# Side-chain replacements in a nanobody against a DUF7674 protein

The nanobody covers a largely helical surface on a DUF7674 domain-containing protein from Bacillota. This surface mixes nonpolar side chains, including valine, isoleucine and tryptophan, with several glutamates and an arginine, and all three of the binder's complementarity-determining regions (CDRs) reach it.

Target sequence: MKYCNLSKELIICIPELRTIYEQELELWDGEDPGAHNIFGDVLNPFLIQELRKNIKGELLERIFEFLEKMATSNDVLVKEVLGCTVLERIGDDKAILKKAEKYMKKETKKISEEIENGWRK

Starting nanobody sequence: DVQLVESGGGLVQPGGSLRLSCAASGFSVIYSYLGWFRQAPGKEREFIGTILFYSGETWYAVSEKGRFTISRDNSKNTLYLQMNSLRPEDTAVYYCARARDPNGGGEPDYWGQGTLVTVSS

This is the structural model for those sequences.
Amino acid sequence: MKYCNLSKELIICIPELRTIYEQELELWDGEDPGAHNIFGDVLNPFLIQELRKNIKGELLERIFEFLEKMATSNDVLVKEVLGCTVLERIGDDKAILKKAEKYMKKETKKISEEIENGWRK
Amino acid sequence: DVQLVESGGGLVQPGGSLRLSCAASGFSVIYSYLGWFRQAPGKEREFIGTILFYSGETWYAVSEKGRFTISRDNSKNTLYLQMNSLRPEDTAVYYCARARDPNGGGEPDYWGQGTLVTVSS
């Protein structure tokens, strides 16, 4: 998994995001938003809403499987998107974080804990 | 301990240039937004911009007019603010800060001590 392909891979793996993704692209008037803006504006609101519904489902499992692929990537820029953009926003709300922790796999959870400990020190 | 230490401030003539530095330590820079703010006498703190340390991606305040450039040096854990075509209204204390969000909307959780820039004849 490489930084340059993140947005494309996200939409392929989570096609439920396609409409929101296309709407985001229209706001950018043909310019490339970059992965941080796509994950921030497209994935994050969708993921937070799905977590808030509190319905166990295959969609959340697929999303967190994708996040774990990011967490295990050898590309540090992929890990930067996961940490700075996705996990920072999940950590803004303790209730959402608790729900997300049920789906986090091993490496995603390690990064999430490192982030939360960094702010509390 | 988290430390952000600014340096490079001083007296400069209008039209001059100055480069500020911020040495960061005590936290994982990969999962943090680092940013520059300034506060002129009698004014509120003003957001200048943020950078992601590894990708180098930057976000600038809407009011920023292209005279300032944020950069970093990965090998030194150091953030820079290059200021060109300085004007007397740029006189302020300049702060390095650790933020959770790229647009400066959330309050940073750690601030450096600040470095004074004075632009005068």

Residues are numbered sequentially along each chain, without an antibody numbering scheme. All structures are computed, and every statement about binding is a prediction drawn from a modeled interface, not a measurement. Each design is compared with the working design, the best sequence up to that point.

## Y54K

Replacing Tyr54 of CDR2 with lysine gives a much poorer predicted binder, and the starting sequence remains the working design. The tyrosine lies against target Val76 and Glu80, with a backbone hydrogen bond to the latter. The lysine variant cannot be placed reliably on the target. Although lysine might seem a good partner for glutamate, this position probably needs a nonpolar surface to cover Val76.

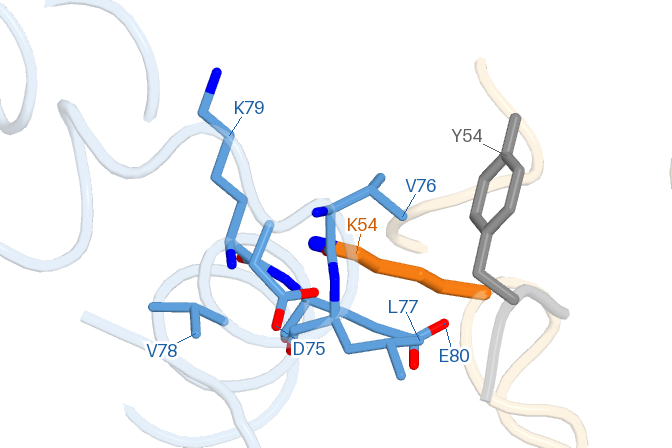
Y54K laid onto the earlier pose near target Val76 and Glu80, with the old side chain in gray, the new one in orange and target residues in blue. The close-ups each come from a single predicted structure, whose polar contacts are dashed; a bond that most other predictions lack is treated as absent in the text.

## S55P

The neighboring replacement S55P is predicted to weaken binding greatly and is not kept. Binder Ser55 makes both side-chain and backbone hydrogen bonds to target Glu80. Proline has neither a hydroxyl nor a backbone NH, and it constrains the loop. Either effect could matter, but the variant yields no dependable complex to inspect.

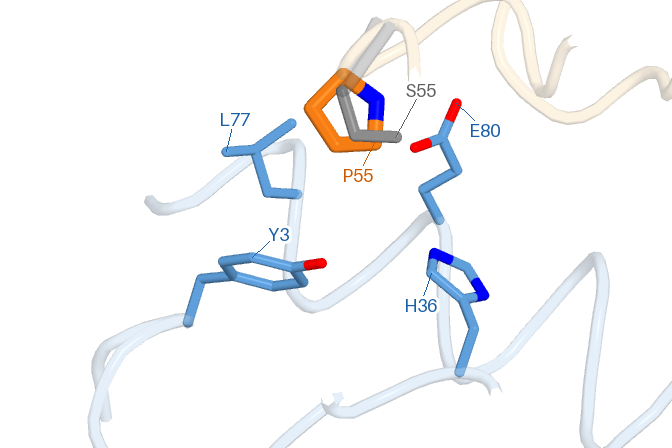
S55P laid onto the earlier pose, with target Tyr3, His36, Leu77 and Glu80.

## I30S

With I30S in CDR1, the design is expected to be a weaker binder, so isoleucine stays. Ile30 rests against target Val76 and Glu80. The variant's placement is uncertain, but a small polar serine would presumably cover less of this patch than a branched hydrocarbon does.

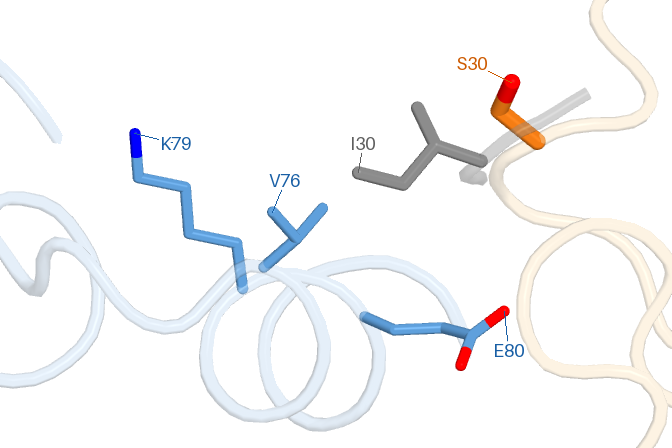
I30S beside target Val76, Lys79 and Glu80.

## F53W

Enlarging Phe53 of CDR2 to tryptophan produces a poorer predicted binder, which is set aside. The phenylalanine only grazes target Glu80, and no trustworthy arrangement emerges for the tryptophan variant. The contacts do not explain this loss.

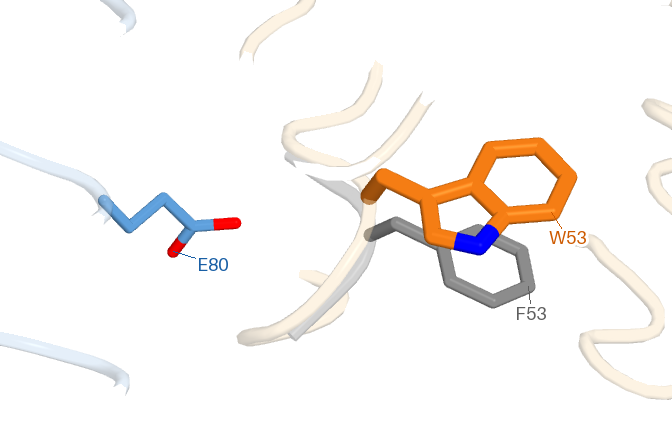
F53W beside target Glu80.

## R100I

In CDR3, R100I is predicted to weaken binding sharply and is rejected. Binder Arg100 forms salt bridges with target Glu88 and Glu116, lies against Trp119, and makes a backbone hydrogen bond to Arg89 despite their like charges. The variant has no reliable modeled position. Isoleucine cannot form salt bridges, which is a likely source of the penalty.

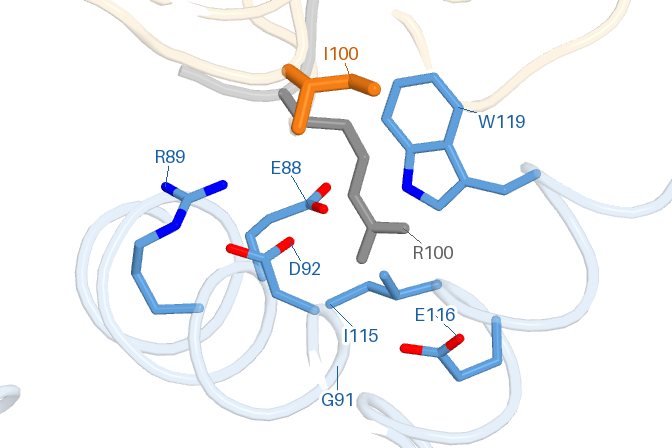
R100I laid onto the earlier pose, with target Glu88, Arg89, Glu116 and Trp119.

## R100S

The R100S design is a far poorer predicted binder than the working design and is dropped. Serine can make hydrogen bonds, but it lacks the charge and reach that connect arginine to target Glu88 and Glu116. Although the new complex is uncertain, the result suggests that polarity alone is insufficient.

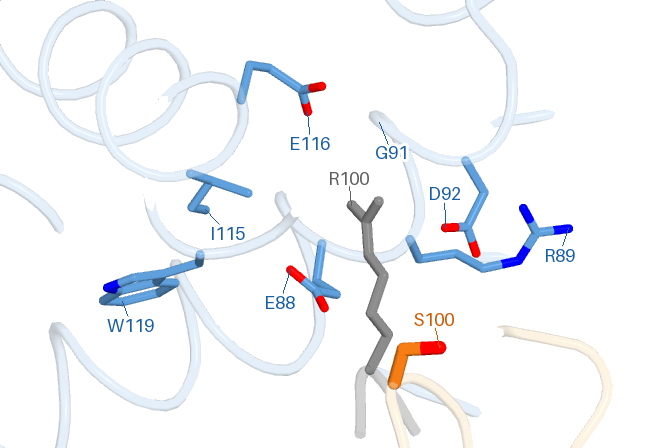
R100S among target Glu88, Arg89, Glu116 and Trp119.

## R100Y

Tyrosine in place of Arg100 is expected to give a much weaker binder, so arginine is retained. An aromatic ring could in principle lie against target Trp119, but this variant finds no convincing placement. With aliphatic, small polar and aromatic residues all faring badly, the simplest inference is that this acidic patch favors a long, positively charged side chain.

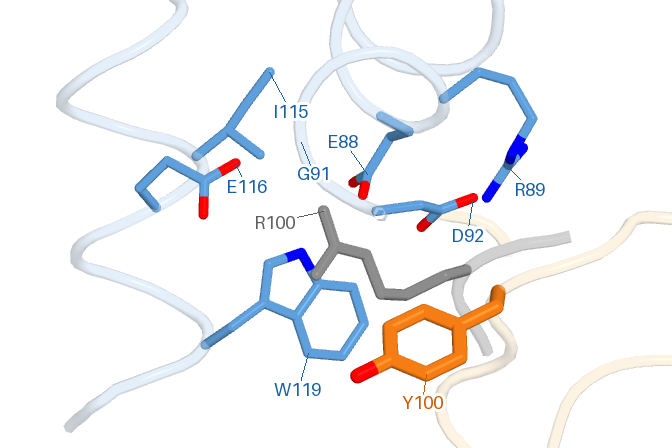
R100Y laid onto the earlier pose, with target Glu88, Arg89, Glu116 and Trp119.

## Y31W

The CDR1 replacement Y31W is predicted to strengthen binding and enters the working design. Tyr31 contacts target Gly83, Ile111, Glu114 and Ile115. Tryptophan keeps the packing against the glycine and both isoleucines, extends to Lys79, and makes a hydrogen bond to Glu114. Elsewhere, binder Asn103 gains a hydrogen bond to target Asn37. Because glycine has no side chain, it may leave a hollow that the broad indole ring fills more fully, while the ring NH offers a donor for glutamate.

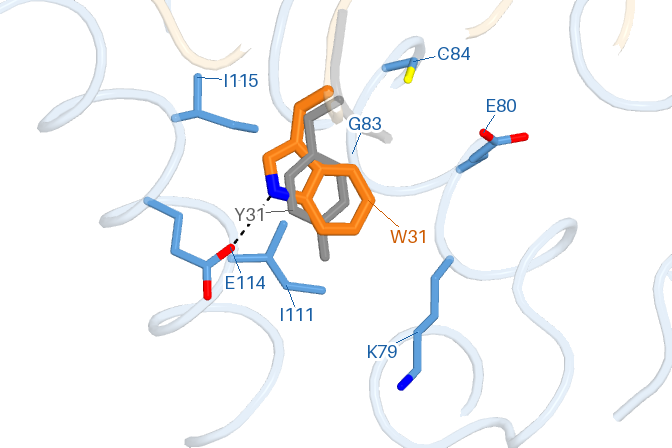
Y31W with target Lys79, Gly83, Ile111, Glu114 and Ile115.

## R98H

Predicted binding is essentially unchanged by R98H in CDR3, and the working design keeps arginine. Arg98 at this stage forms a salt bridge with target Glu88 and rests against Trp119. Histidine preserves only the tryptophan contact, while binder Asp109 gains a salt bridge to target Arg89. One ion pair may be compensating for the other.

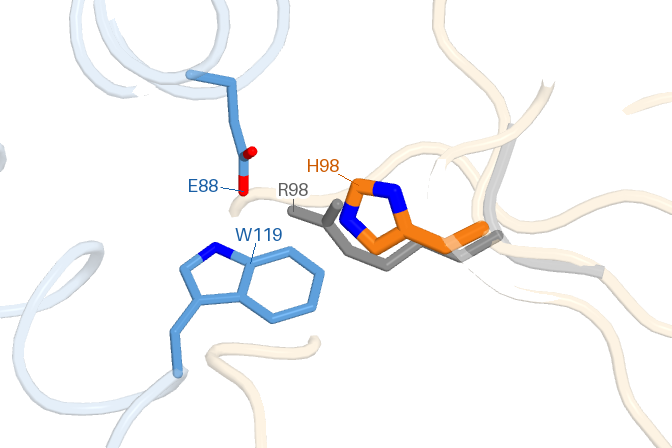
R98H beside target Glu88 and Trp119.

## Y110V

A poorer predicted binder results from Y110V, at the end of CDR3, and the replacement is not adopted. Both tyrosine and valine touch target Trp119. However, binder Val2 and Phe27 lose their contacts with that tryptophan, while Asp109 gains one. Binder Glu57 also ceases to lie near the like charge of target Glu80. The tyrosine may help organize a cluster around Trp119 that valine cannot sustain.

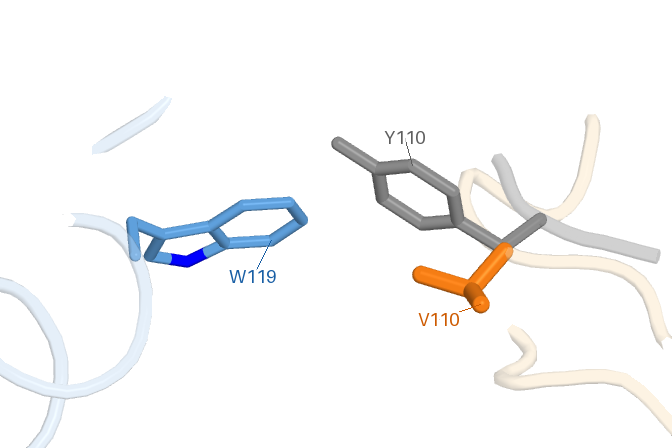
Y110V beside target Trp119.

## G106E

Introducing G106E into CDR3 gives a far better predicted binder, which becomes the working design. Gly106 has no persistent contact with the target, whereas glutamate forms a salt bridge with target Arg89. Binder Arg100 also gains a salt bridge to target Glu88 relative to the preceding working design. The added negative charge plausibly does double duty, pairing with the target's arginine and easing its repulsion of the binder's Arg100.

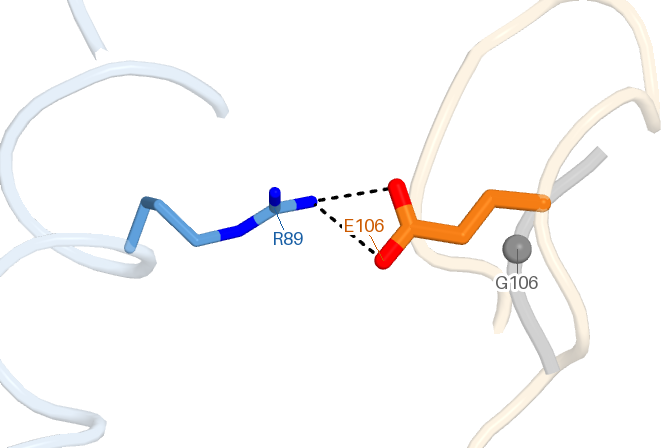
G106E beside target Arg89.

## S32T

The CDR1 replacement S32T is predicted to weaken binding, so serine stays. Either residue makes only marginal contact with target Cys84. The losses appear in CDR3, where binder Arg98 gives up its salt bridge to target Glu88, and binder Pro102 and Tyr110 part from target His36 and Trp119, respectively. The extra methyl group may therefore act indirectly, by shifting the neighboring loop.

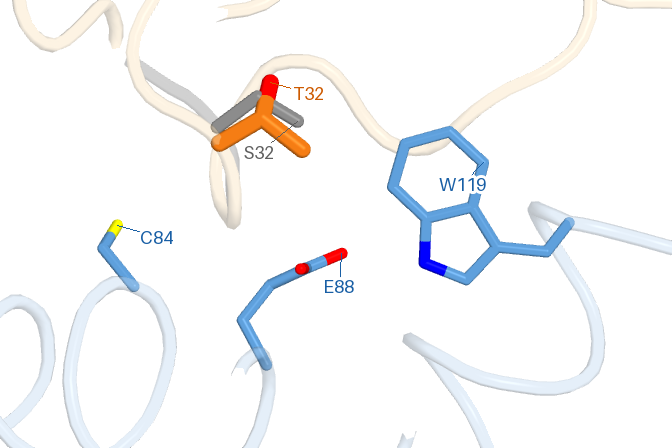
S32T with target Cys84, Glu88 and Trp119.

## Y54L

With leucine replacing Tyr54 in CDR2, the design is expected to be a stronger binder, and Y54L is carried forward alongside Y31W and G106E. Leucine retains the packing against target Val76 and Glu80 and the backbone hydrogen bond to Glu80, so the contacts alone do not account for the gain. Read together with Y54K, the result suggests that the site prefers an uncharged, hydrophobic side chain and has no need of an aromatic ring.

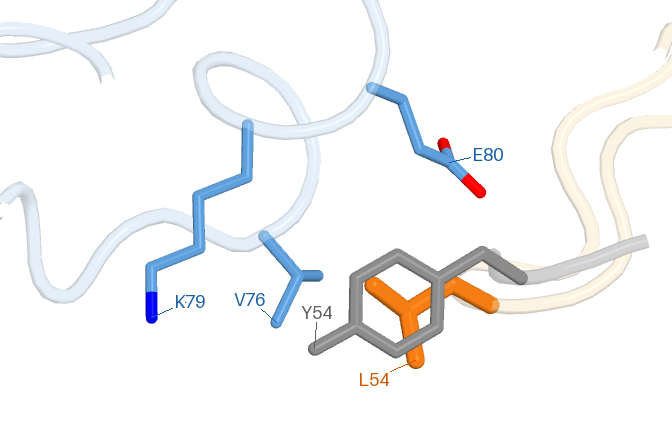
Y54L beside target Val76, Lys79 and Glu80.

## W31Y

Returning binder position 31 to tyrosine makes a much poorer predicted binder, and tryptophan is retained. Tyrosine touches target Gly83, Cys84, Ile111, Glu114 and Ile115, but it loses the Lys79 contact and the hydrogen bond to Glu114. Binder Glu57 also separates from target Leu77. The preference for tryptophan thus persists after the changes in the other two loops, probably for the same reasons of size and hydrogen bonding.

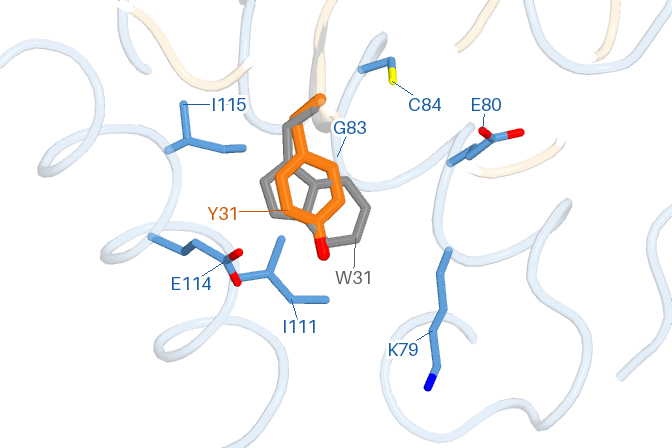
W31Y with target Lys79, Gly83, Cys84, Ile111, Glu114 and Ile115.

## L52F

In CDR2, L52F is predicted to weaken binding severely and is discarded. Binder Leu52 sits against target His36, Glu80 and Cys84. Phenylalanine is also hydrophobic, but its larger, rigid ring may not fit among these residues. Crowding remains an inference, since the variant's complex cannot be modeled with confidence.

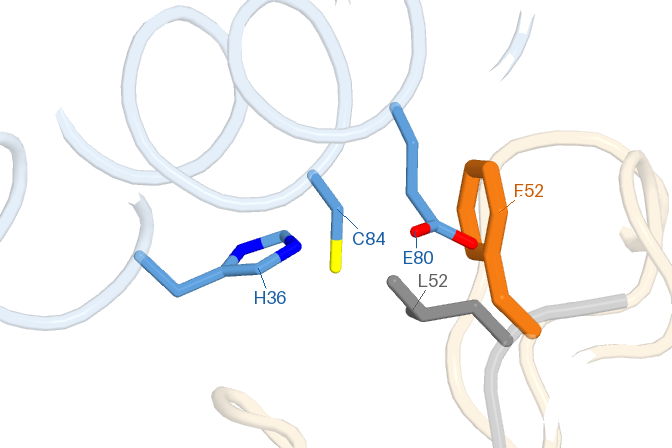
L52F among target His36, Glu80 and Cys84.

## Y33S

Shortening Tyr33 of CDR1 to serine is expected to give a weaker binder, leaving the working design unchanged. The tyrosine makes hydrogen bonds to target His36 and Thr85 and lies against His36 and Cys84. Serine holds no lasting contact, presumably because its hydroxyl cannot reach as far. In CDR2, Ser55 loses contact with target Leu77, and binder Glu57 loses both its hydrogen bond to target Tyr3 and its proximity to Glu80.

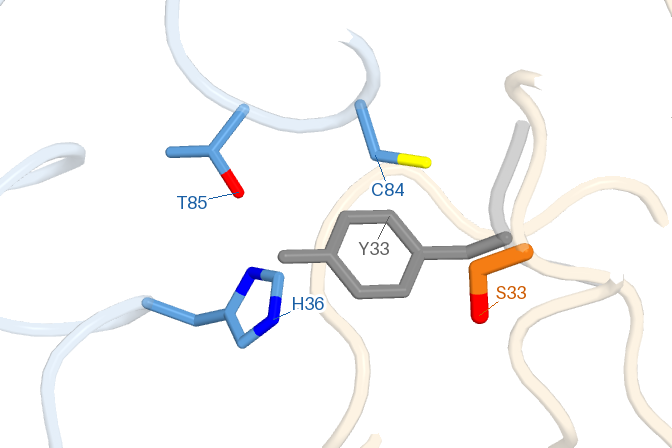
Y33S with target His36, Cys84 and Thr85.

## Y33L

The Y33L design is a far poorer predicted binder and is not kept. Leucine maintains none of the tyrosine's contacts. Binder Trp31 gains contact with target Cys84, but binder Ser55 and Glu57 lose theirs with target Leu77, and binder Arg100 loses its salt bridge to target Glu88. Since neither a short hydroxyl-bearing residue nor a plain hydrocarbon substitutes, the position appears to need tyrosine's combination of ring, reach and polar tip.

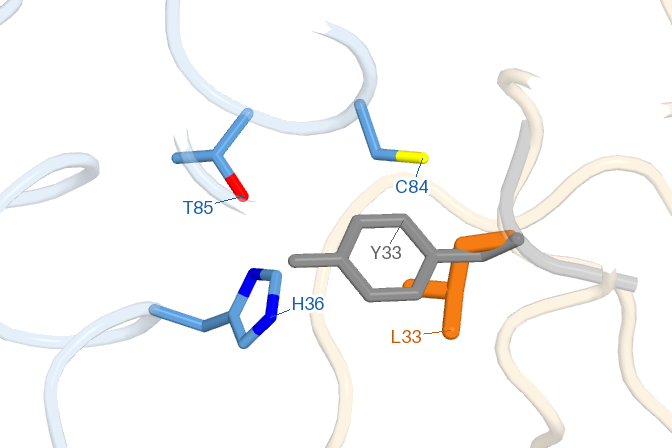
Y33L with target His36, Cys84 and Thr85.

## Y31W, Y54L and G106E together

The best design overall carries Y31W, Y54L and G106E, one replacement in each CDR. It is a far better predicted binder than the starting nanobody, and its interface is modeled with confidence.

Final nanobody sequence: DVQLVESGGGLVQPGGSLRLSCAASGFSVIWSYLGWFRQAPGKEREFIGTILFLSGETWYAVSEKGRFTISRDNSKNTLYLQMNSLRPEDTAVYYCARARDPNGGEEPDYWGQGTLVTVSS

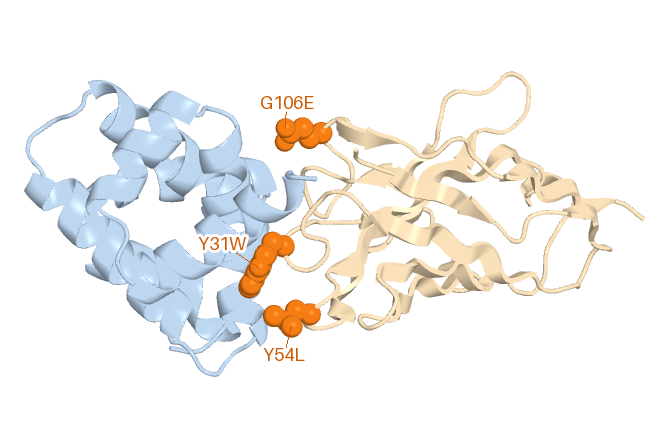
The whole final complex, with the target in pale blue, the binder in pale orange and the side chains that differ from the start as orange spheres.

In CDR1, the predictions favor large aromatic residues that can also form hydrogen bonds. Trp31 covers the target around Gly83, Ile111 and Ile115 while bonding to Glu114, and binder Tyr33 reaches target His36 and Thr85. Beside them, isoleucine is preferred to serine at position 30. In CDR2, leucines at positions 52 and 54 suit the target surface around Glu80, while binder Ser55 supplies hydrogen bonds to that glutamate.

In CDR3, the predictions favor complementary charges. Binder Arg100 pairs with target Glu88 and Asp92 in the final model, and binder Glu106 pairs with target Arg89. The binder's Tyr110 joins Val2, Phe27 and Arg98 around target Trp119, and position 98 tolerates histidine.

The replacements to avoid, on these predictions, are those that remove the charge at binder position 100, introduce lysine at 54 or proline at 55, or shrink the aromatic residues at 31, 33 and 110. Added bulk is also disfavored at 32, 52 and 53, even where the replacement looks chemically conservative.